User: What surface does this nanobody cover on its target, a bacterial four helix bundle protein?

Target: MDQVPNKKFDLGERTFEFSKRLIKFLKSLSKDPLLQTLILQAIRSGTSVGANYREADGSESKKDFIHKIMVCKKEAKETLYWLGLIQEQVEANNPELGWLIDECKQLVRIFGKISVS

Starting nanobody: QWQLVESGGGLVQAGGSLRLSCTASGRPISKYAMGWYRQTAGNEREWVAYITRDGKTEYADSVKGRFTISRDNAKNTVYLQMNSLKPEDTAVYYCAAGLKFIDDADDLDFVASWGQGTPVTVSS

Here is the predicted structure of the unmutated complex.
Amino acid sequence: MDQVPNKKFDLGERTFEFSKRLIKFLKSLSKDPLLQTLILQAIRSGTSVGANYREADGSESKKDFIHKIMVCKKEAKETLYWLGLIQEQVEANNPELGWLIDECKQLVRIFGKISVS
Amino acid sequence: QWQLVESGGGLVQAGGSLRLSCTASGRPISKYAMGWYRQTAGNEREWVAYITRDGKTEYADSVKGRFTISRDNAKNTVYLQMNSLKPEDTAVYYCAAGLKFIDDADDLDFVASWGQGTPVTVSS
């Protein structure tokens, strides 16, 4: 029996993976105090995306679920802002930062789509 | 938190039939649209069918008329009856749970839980 080696992430796994890569990338950055302030903001908002998604998964009604998904969207949009500011402070064309920004944009789109469903 | 376990895959001759089952544990499927996806090596998972919480069904064009999805909420199980199988149906079949309270389950981005997969081979 042959199994396909790659499993597609569900949304919970996807947001958790985003948080892990975000933390790893941000930990690799300069200890400059001003940059560290931006990093703390990005970590808080970025890890809140997955945390709020887990709370949405625990919802008892569609209205509550959609509300929590809207919080996920808000946190993802905020994270995009902080990553944009961080991008101005680091060397251009960092592949990991590029992935983080693109993934965050996709999460905003996905949560937006869910919220109008 | 919850697990989806597929069964019923195997080797079958073209024109034959198989019935796949997906049994959930940990949560009642009644709160979720349920679906089936399939995947061939090197490709993304392809949506096959879904069934809403109230029993409405949708199918990919490639399987309409040949495949039937159904659910038995009392047994916490979803089925895929596959008739008139073709070699092109050869794939690993995955059960998927949609997002809680959301009935549109044909989008990979909206999957809340995946099963482990059950391989189906259709020989010519």
């Amino acid at each position: 029996m042959d199994q396909v080696p790659n499993k597609k992430f569900d949304l919970g796994e996807r947001t958790f993976e985003f948080s892990k890569r975000l933390i790893k990338f941000l930990k690799s950055l300069s200890k400059d105090p001003l940059l560290q302030t931006l990093i703390l903001q990005a970590i808080r908002s970025g890890t809140s995306v997955g945390a709020n998604y887990r709370e949405a998964d625990g919802s008892e009604s569609k209205k509550d679920f959609i509300h929590k998904i809207m919080v996920c969207k808000k946190e993802a949009k905020e994270t995009l802002y902080w990553l944009g500011l961080i991008q101005e402070q680091v060397e251009a064309n960092n592949p990991e930062l590029g992935w983080l920004i693109d993934e965050c944009k996709q999460l905003v789109r996905i949560f937006g789509k869910i919220s109008v469903s | 938190q919850w697990q989806l376990v597929e069964s019923g895959g195997g080797l079958v001759q073209a024109g034959g039939s198989l019935r796949l089952s997906c049994t959930a544990s940990g949560r009642p499927i009644s709160k979720y649209a349920m679906g089936w996806y399939r995947q061939t090596a090197g490709n993304e998972r392809e949506w096959v069918a879904y069934i809403t919480r109230d029993g409405k069904t949708e199918y990919a064009d490639s399987v309409k008329g040949r495949f039937t999805i159904s659910r038995d909420n009392a047994k916490n199980t979803v089925y895929l009856q596959m008739n008139s199988l073709k070699p092109e149906d050869t794939a690993v079949y995955y059960c998927a749970a949609g997002l809680k309270f959301i009935d549109d389950a044909d989008d990979l981005d909206f999957v809340a839980s995946w099963g482990q997969g059950t391989p189906v081979t259709v020989s010519s």

Reply: The modelled site spans several helices, the loop near the N terminus and a loop between helices. Structures and outcomes here all come from prediction, with no measurement behind them. Numbering is sequential along each chain and follows no antibody scheme.

User: The starting design is the current lead and has no reliable pose, so the contacts of its CDR3 residue I102 are unknown. Will the target be bound less tightly after I102→V?

Reply: Yes, less tightly, by prediction. Valine is a carbon shorter, but with neither design confidently placed, no contact explains the loss.

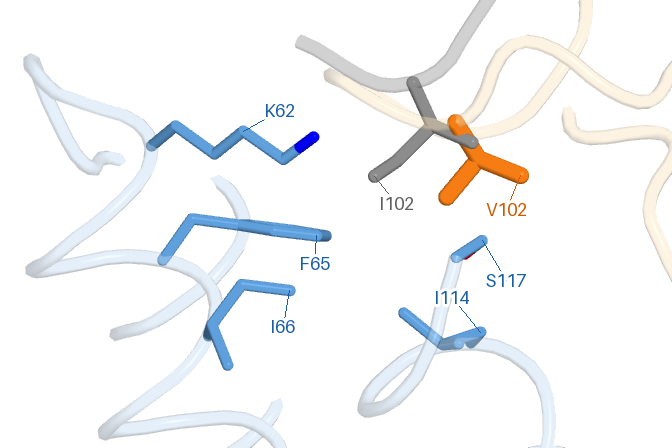
I102→V near target F65, I114 and S117, with the old side chain gray, the new one orange and target residues blue. Dashes in these pictures mark polar contacts in a single prediction; only those that persist from model to model count as bonds in the text.

User: Binder R27, in CDR1, also has no assignable partner. What is the impact of R27→H?

Reply: Predicted binding strength decreases. Histidine is shorter and mostly neutral, so reach or charge may matter, though the pose remains uncertain.

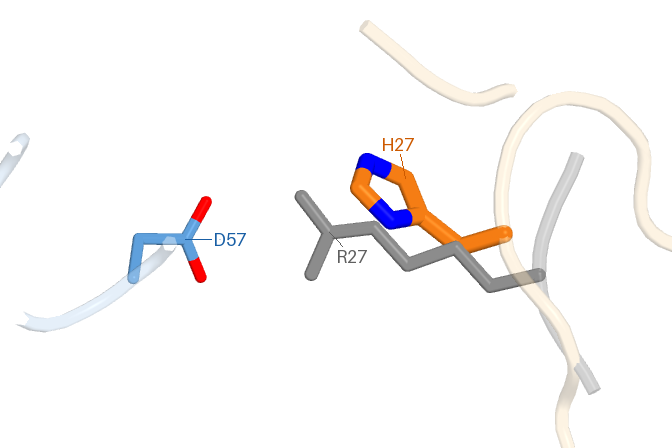
R27→H beside target D57.

User: The contacts of S113 in CDR3 are likewise unknown. Is the binder improved by S113→R?

Reply: It appears so in the model. A credible pose emerges, with R113 forming a salt bridge to target D10 that plausibly anchors the loop. This becomes the current lead.

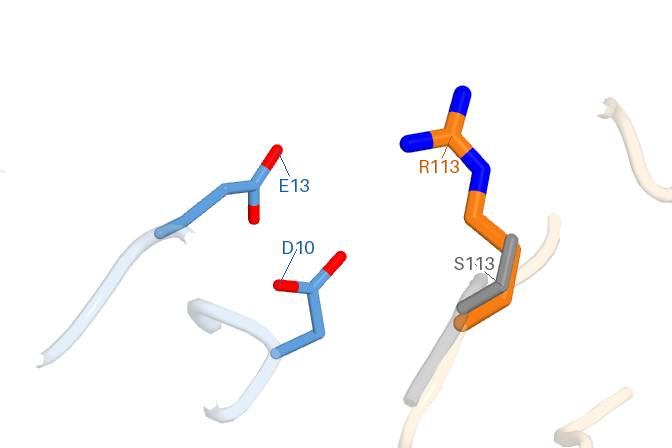
S113→R with target D10 and E13.

User: F101 in CDR3 rests against target E60, S61, K62 and F65. Does F101→D enhance affinity over the current lead?

Reply: No, predicted affinity is greatly diminished, and the pose becomes unreliable. A small, charged aspartate probably cannot replace the ring's broad packing.

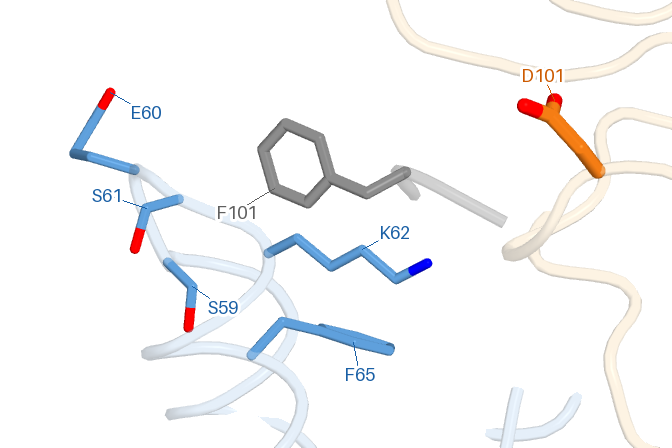
F101→D laid onto the earlier pose, with target S59 to K62 and F65.

User: In the current lead, binder R27 forms a salt bridge with target D57. What is expected of R27→S?

Reply: Probably diminished binding. The variant cannot be placed reliably. As with histidine, the likely cost is losing a long, positive side chain that reaches the aspartate.

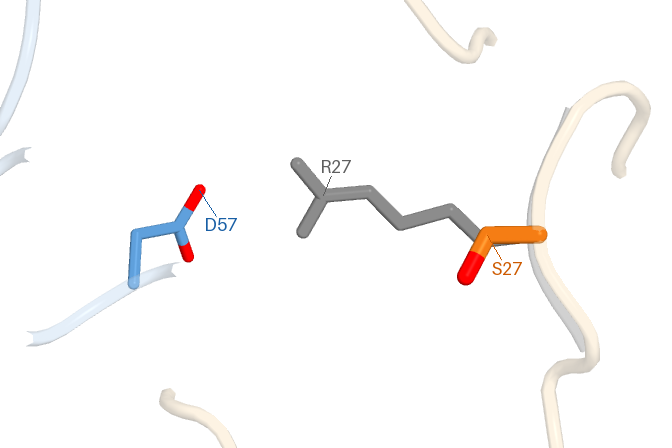
R27→S beside target D57.

User: Binder R113 pairs with target D10. Will binding be looser after R113→Y?

Reply: Yes, it is predicted to be far looser, with no dependable pose. Tyrosine is large but neutral, suggesting that bulk cannot substitute for charge.

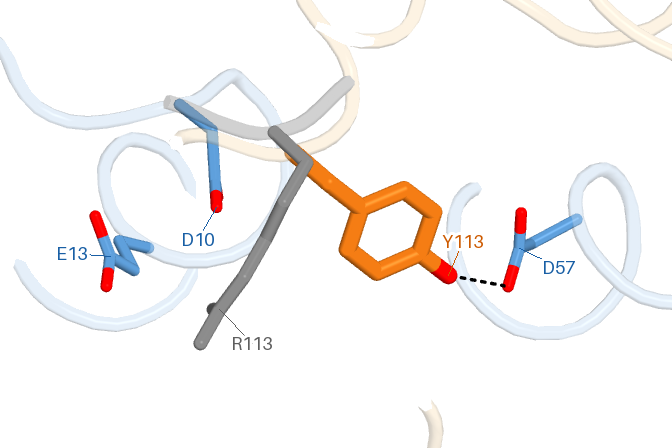
R113→Y with target D10, E13 and D57.

User: What is the impact of R113→D, at that same bridge to target D10?

Reply: Computed binding strength drops sharply, and the pose is unresolved. The new aspartate would probably repel the one on the target.

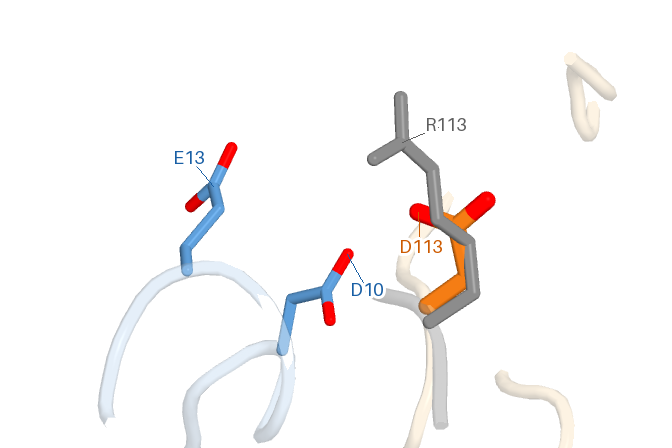
R113→D with target D10 and E13.

User: A112 in CDR3 only grazes target D10. Does A112→P improve the binder?

Reply: It appears not; modelled binding worsens greatly. No clear pose remains. Proline restricts the backbone and removes its amide hydrogen, which may distort this stretch.

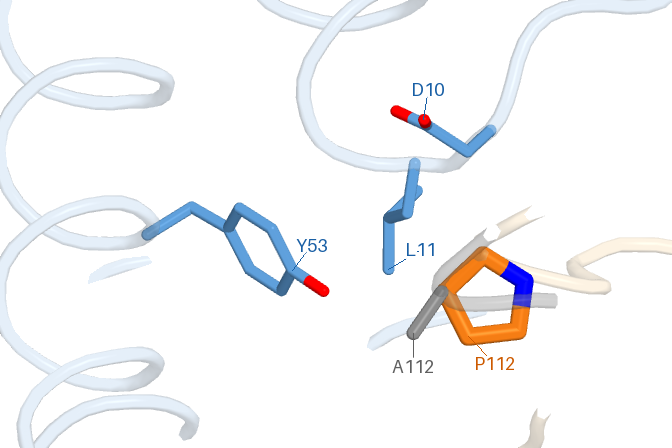
A112→P laid onto the earlier pose, with target D10, L11 and Y53.

User: D107 in CDR3 makes a salt bridge with target K113. Does the D107→A variant show enhanced affinity?

Reply: No, predicted affinity is diminished. Alanine finds no steady partner and the pose shifts. Binder L99 trades target L11 for Y53, binder D106 meets target K113, and binder R45 and L108 leave target K8. The bridge may help hold the nanobody's orientation.

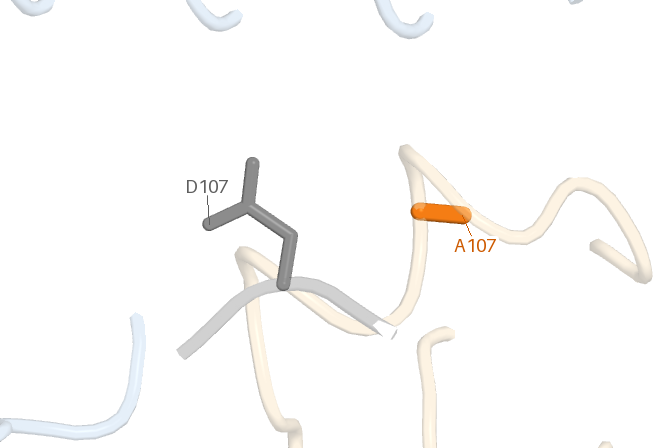
D107→A, with the old binder laid onto the new pose.

User: D109 in CDR3 bridges to target R14 and R109 and lies against target I110. What should D109→L do?

Reply: Binding is expected to fall steeply, and no trustworthy pose is found. Leucine presumably leaves those arginines without their countercharge.

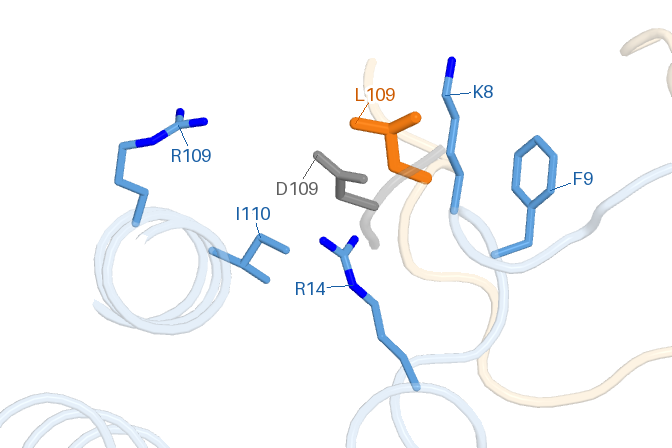
D109→L among target R14, R109 and I110.

User: F110 in CDR3 sits against target I110, K113 and I114. Will the target be held less tightly after F110→L?

Reply: No, far more tightly, according to the prediction. Leucine keeps target K113 and I114 while giving up I110. A smaller, flexible hydrophobic group may fit this helix better, though the contacts alone do not explain so large a gain. The edit joins S113→R in the current lead.

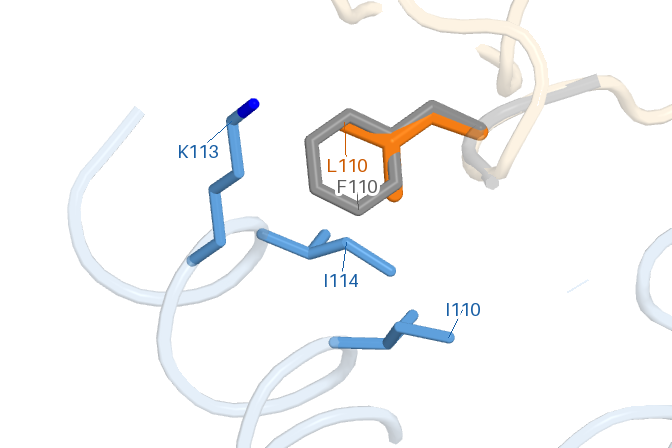
F110→L against target I110, K113 and I114.

User: V111 in CDR3 shares a backbone-to-backbone hydrogen bond with target L11. How does V111→G affect binding?

Reply: Predicted strength decreases greatly. Glycine merely brushes target D10 and L11, and the pose moves. Binder D107 gains a hydrogen bond to target S117 and binder R113 a bridge to target E13, but binder L99, K100 and L108 lose their packing on target L11, F65 and K8, respectively. Valine probably keeps the backbone shaped for pairing.

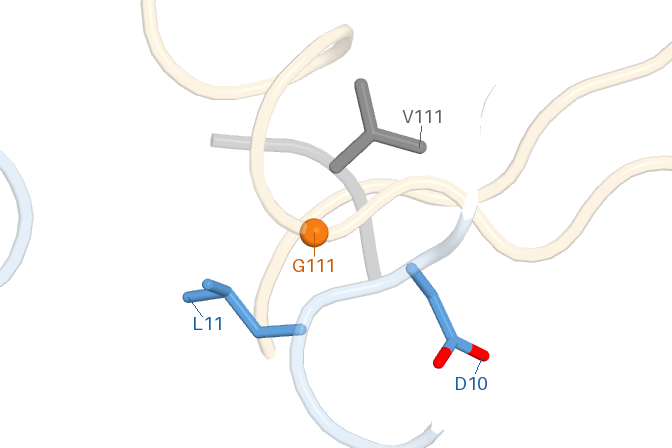
V111→G with target D10 and L11.

User: L108 in CDR3 leans on target K8. Is the binder improved by L108→I in this round?

Reply: It appears not; predicted binding is about the same. Isoleucine makes the same contact, so either shape seems to serve. The current lead keeps leucine.

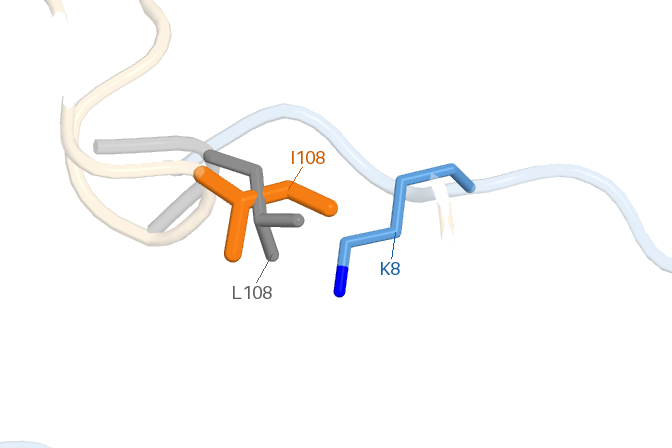
L108→I beside target K8.

User: Binder R113 still bridges to target D10. Does R113→N enhance affinity?

Reply: No, computed affinity is much diminished. Asparagine hardly reaches that aspartate. Binder L99 also moves from target L11 to Y53, and binder K100 leaves target F65. Like serine, tyrosine and aspartate, asparagine lacks the positive charge this position seems to need.

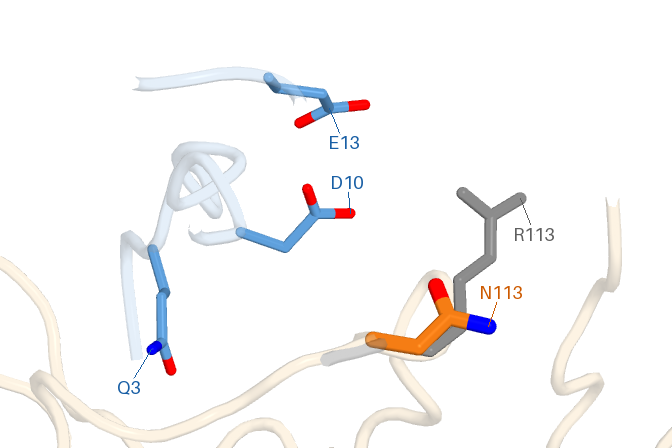
R113→N with target Q3, D10 and E13.

User: Binder A112 now lightly touches target D10 and Y53. What is the expected outcome of A112→H?

Reply: Probably much weaker binding. Histidine packs against and hydrogen bonds to target Y53 and D57, and binder R45 gains target K7, while binder L99 loses target L11. Added contacts need not help: together with proline, this suggests the position suits a small residue that leaves the backbone undisturbed.

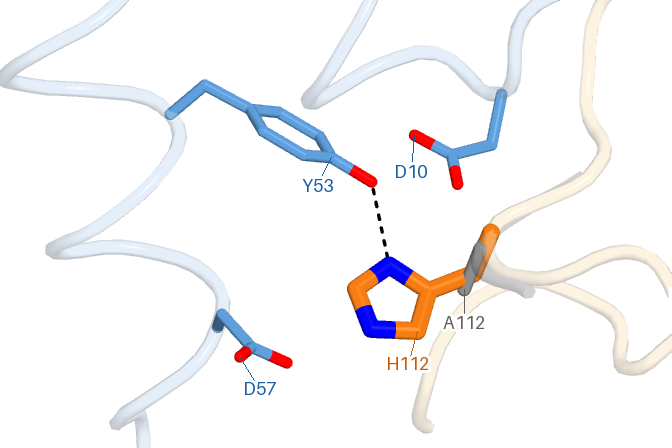
A112→H with target D10, Y53 and D57.

User: K100 in CDR3 hydrogen bonds to the backbone of target D57 and S59 and lies along target F65. Will binding be less tight after K100→N?

Reply: Yes, less tight in the model. Asparagine retains target S59 and F65 but loses the bond to D57, probably because it is too short.

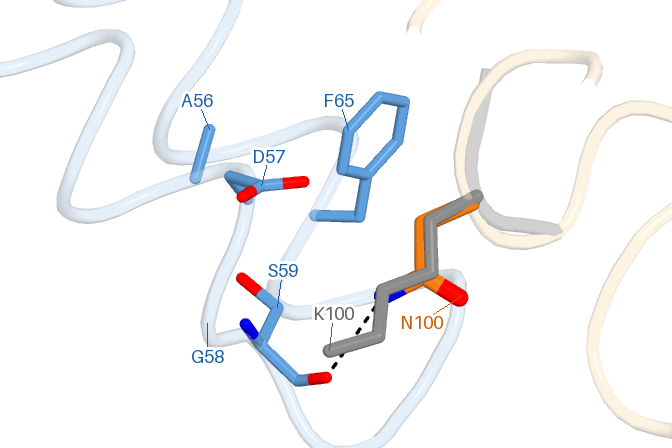
K100→N with target D57, S59 and F65.

User: L99 in CDR3 nestles against target L11, F65 and I114. What is the impact of L99→A?

Reply: Predicted binding strength increases. Alanine touches only target I114, and binder I102 loses target F65, so the contacts do not explain the gain. Less bulk may let the loop settle more comfortably. The edit enters the current lead.

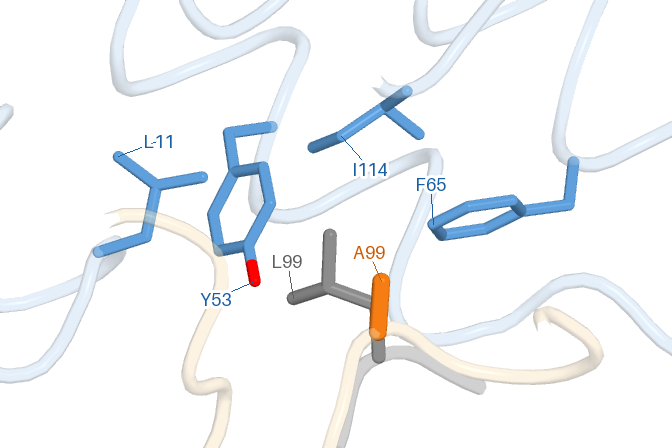
L99→A with target L11, Y53, F65 and I114.

User: Which design is best overall?

Reply: The one carrying S113→R, F110→L and L99→A, which has a confident modelled interface and is predicted to bind far better than the start.

Its sequence: QWQLVESGGGLVQAGGSLRLSCTASGRPISKYAMGWYRQTAGNEREWVAYITRDGKTEYADSVKGRFTISRDNAKNTVYLQMNSLKPEDTAVYYCAAGAKFIDDADDLDLVARWGQGTPVTVSS

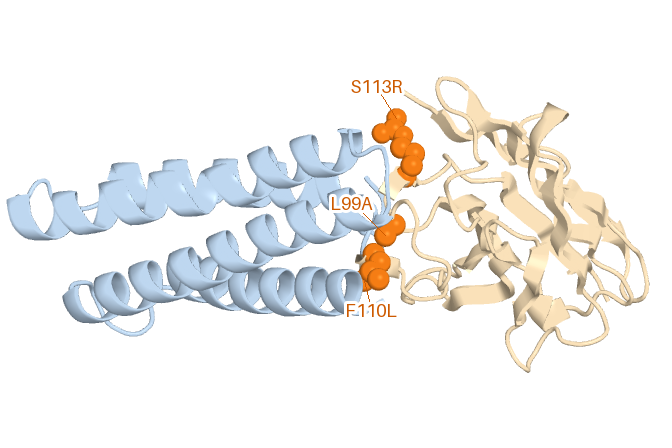
The final complex, with the target pale blue, the binder pale orange and side chains that differ from the start as orange spheres.

User: What does this target want from a binder?

Reply: The predictions favor an interface carried mainly by CDR3, with well-matched charges. Binder R113 and CDR1's R27 face target D10 and D57, respectively. Binder D109 meets target R14 and R109, and binder D107 meets target K113. Around the target loop at S59, they favor a long lysine at binder position 100 to reach the backbone and an aromatic ring at 101 for packing.

Elsewhere on the binder, fit seems to matter more than size: leucine at 110 against target K113 and I114, alanine at 99 and 112, isoleucine over valine at 102, and valine at 111 for backbone pairing with target L11. Binder position 108 accepts leucine or isoleucine. The predictions argue against removing or reversing the paired charges, replacing the ring at 101 with an acid, and putting glycine at 111 or proline or histidine at 112.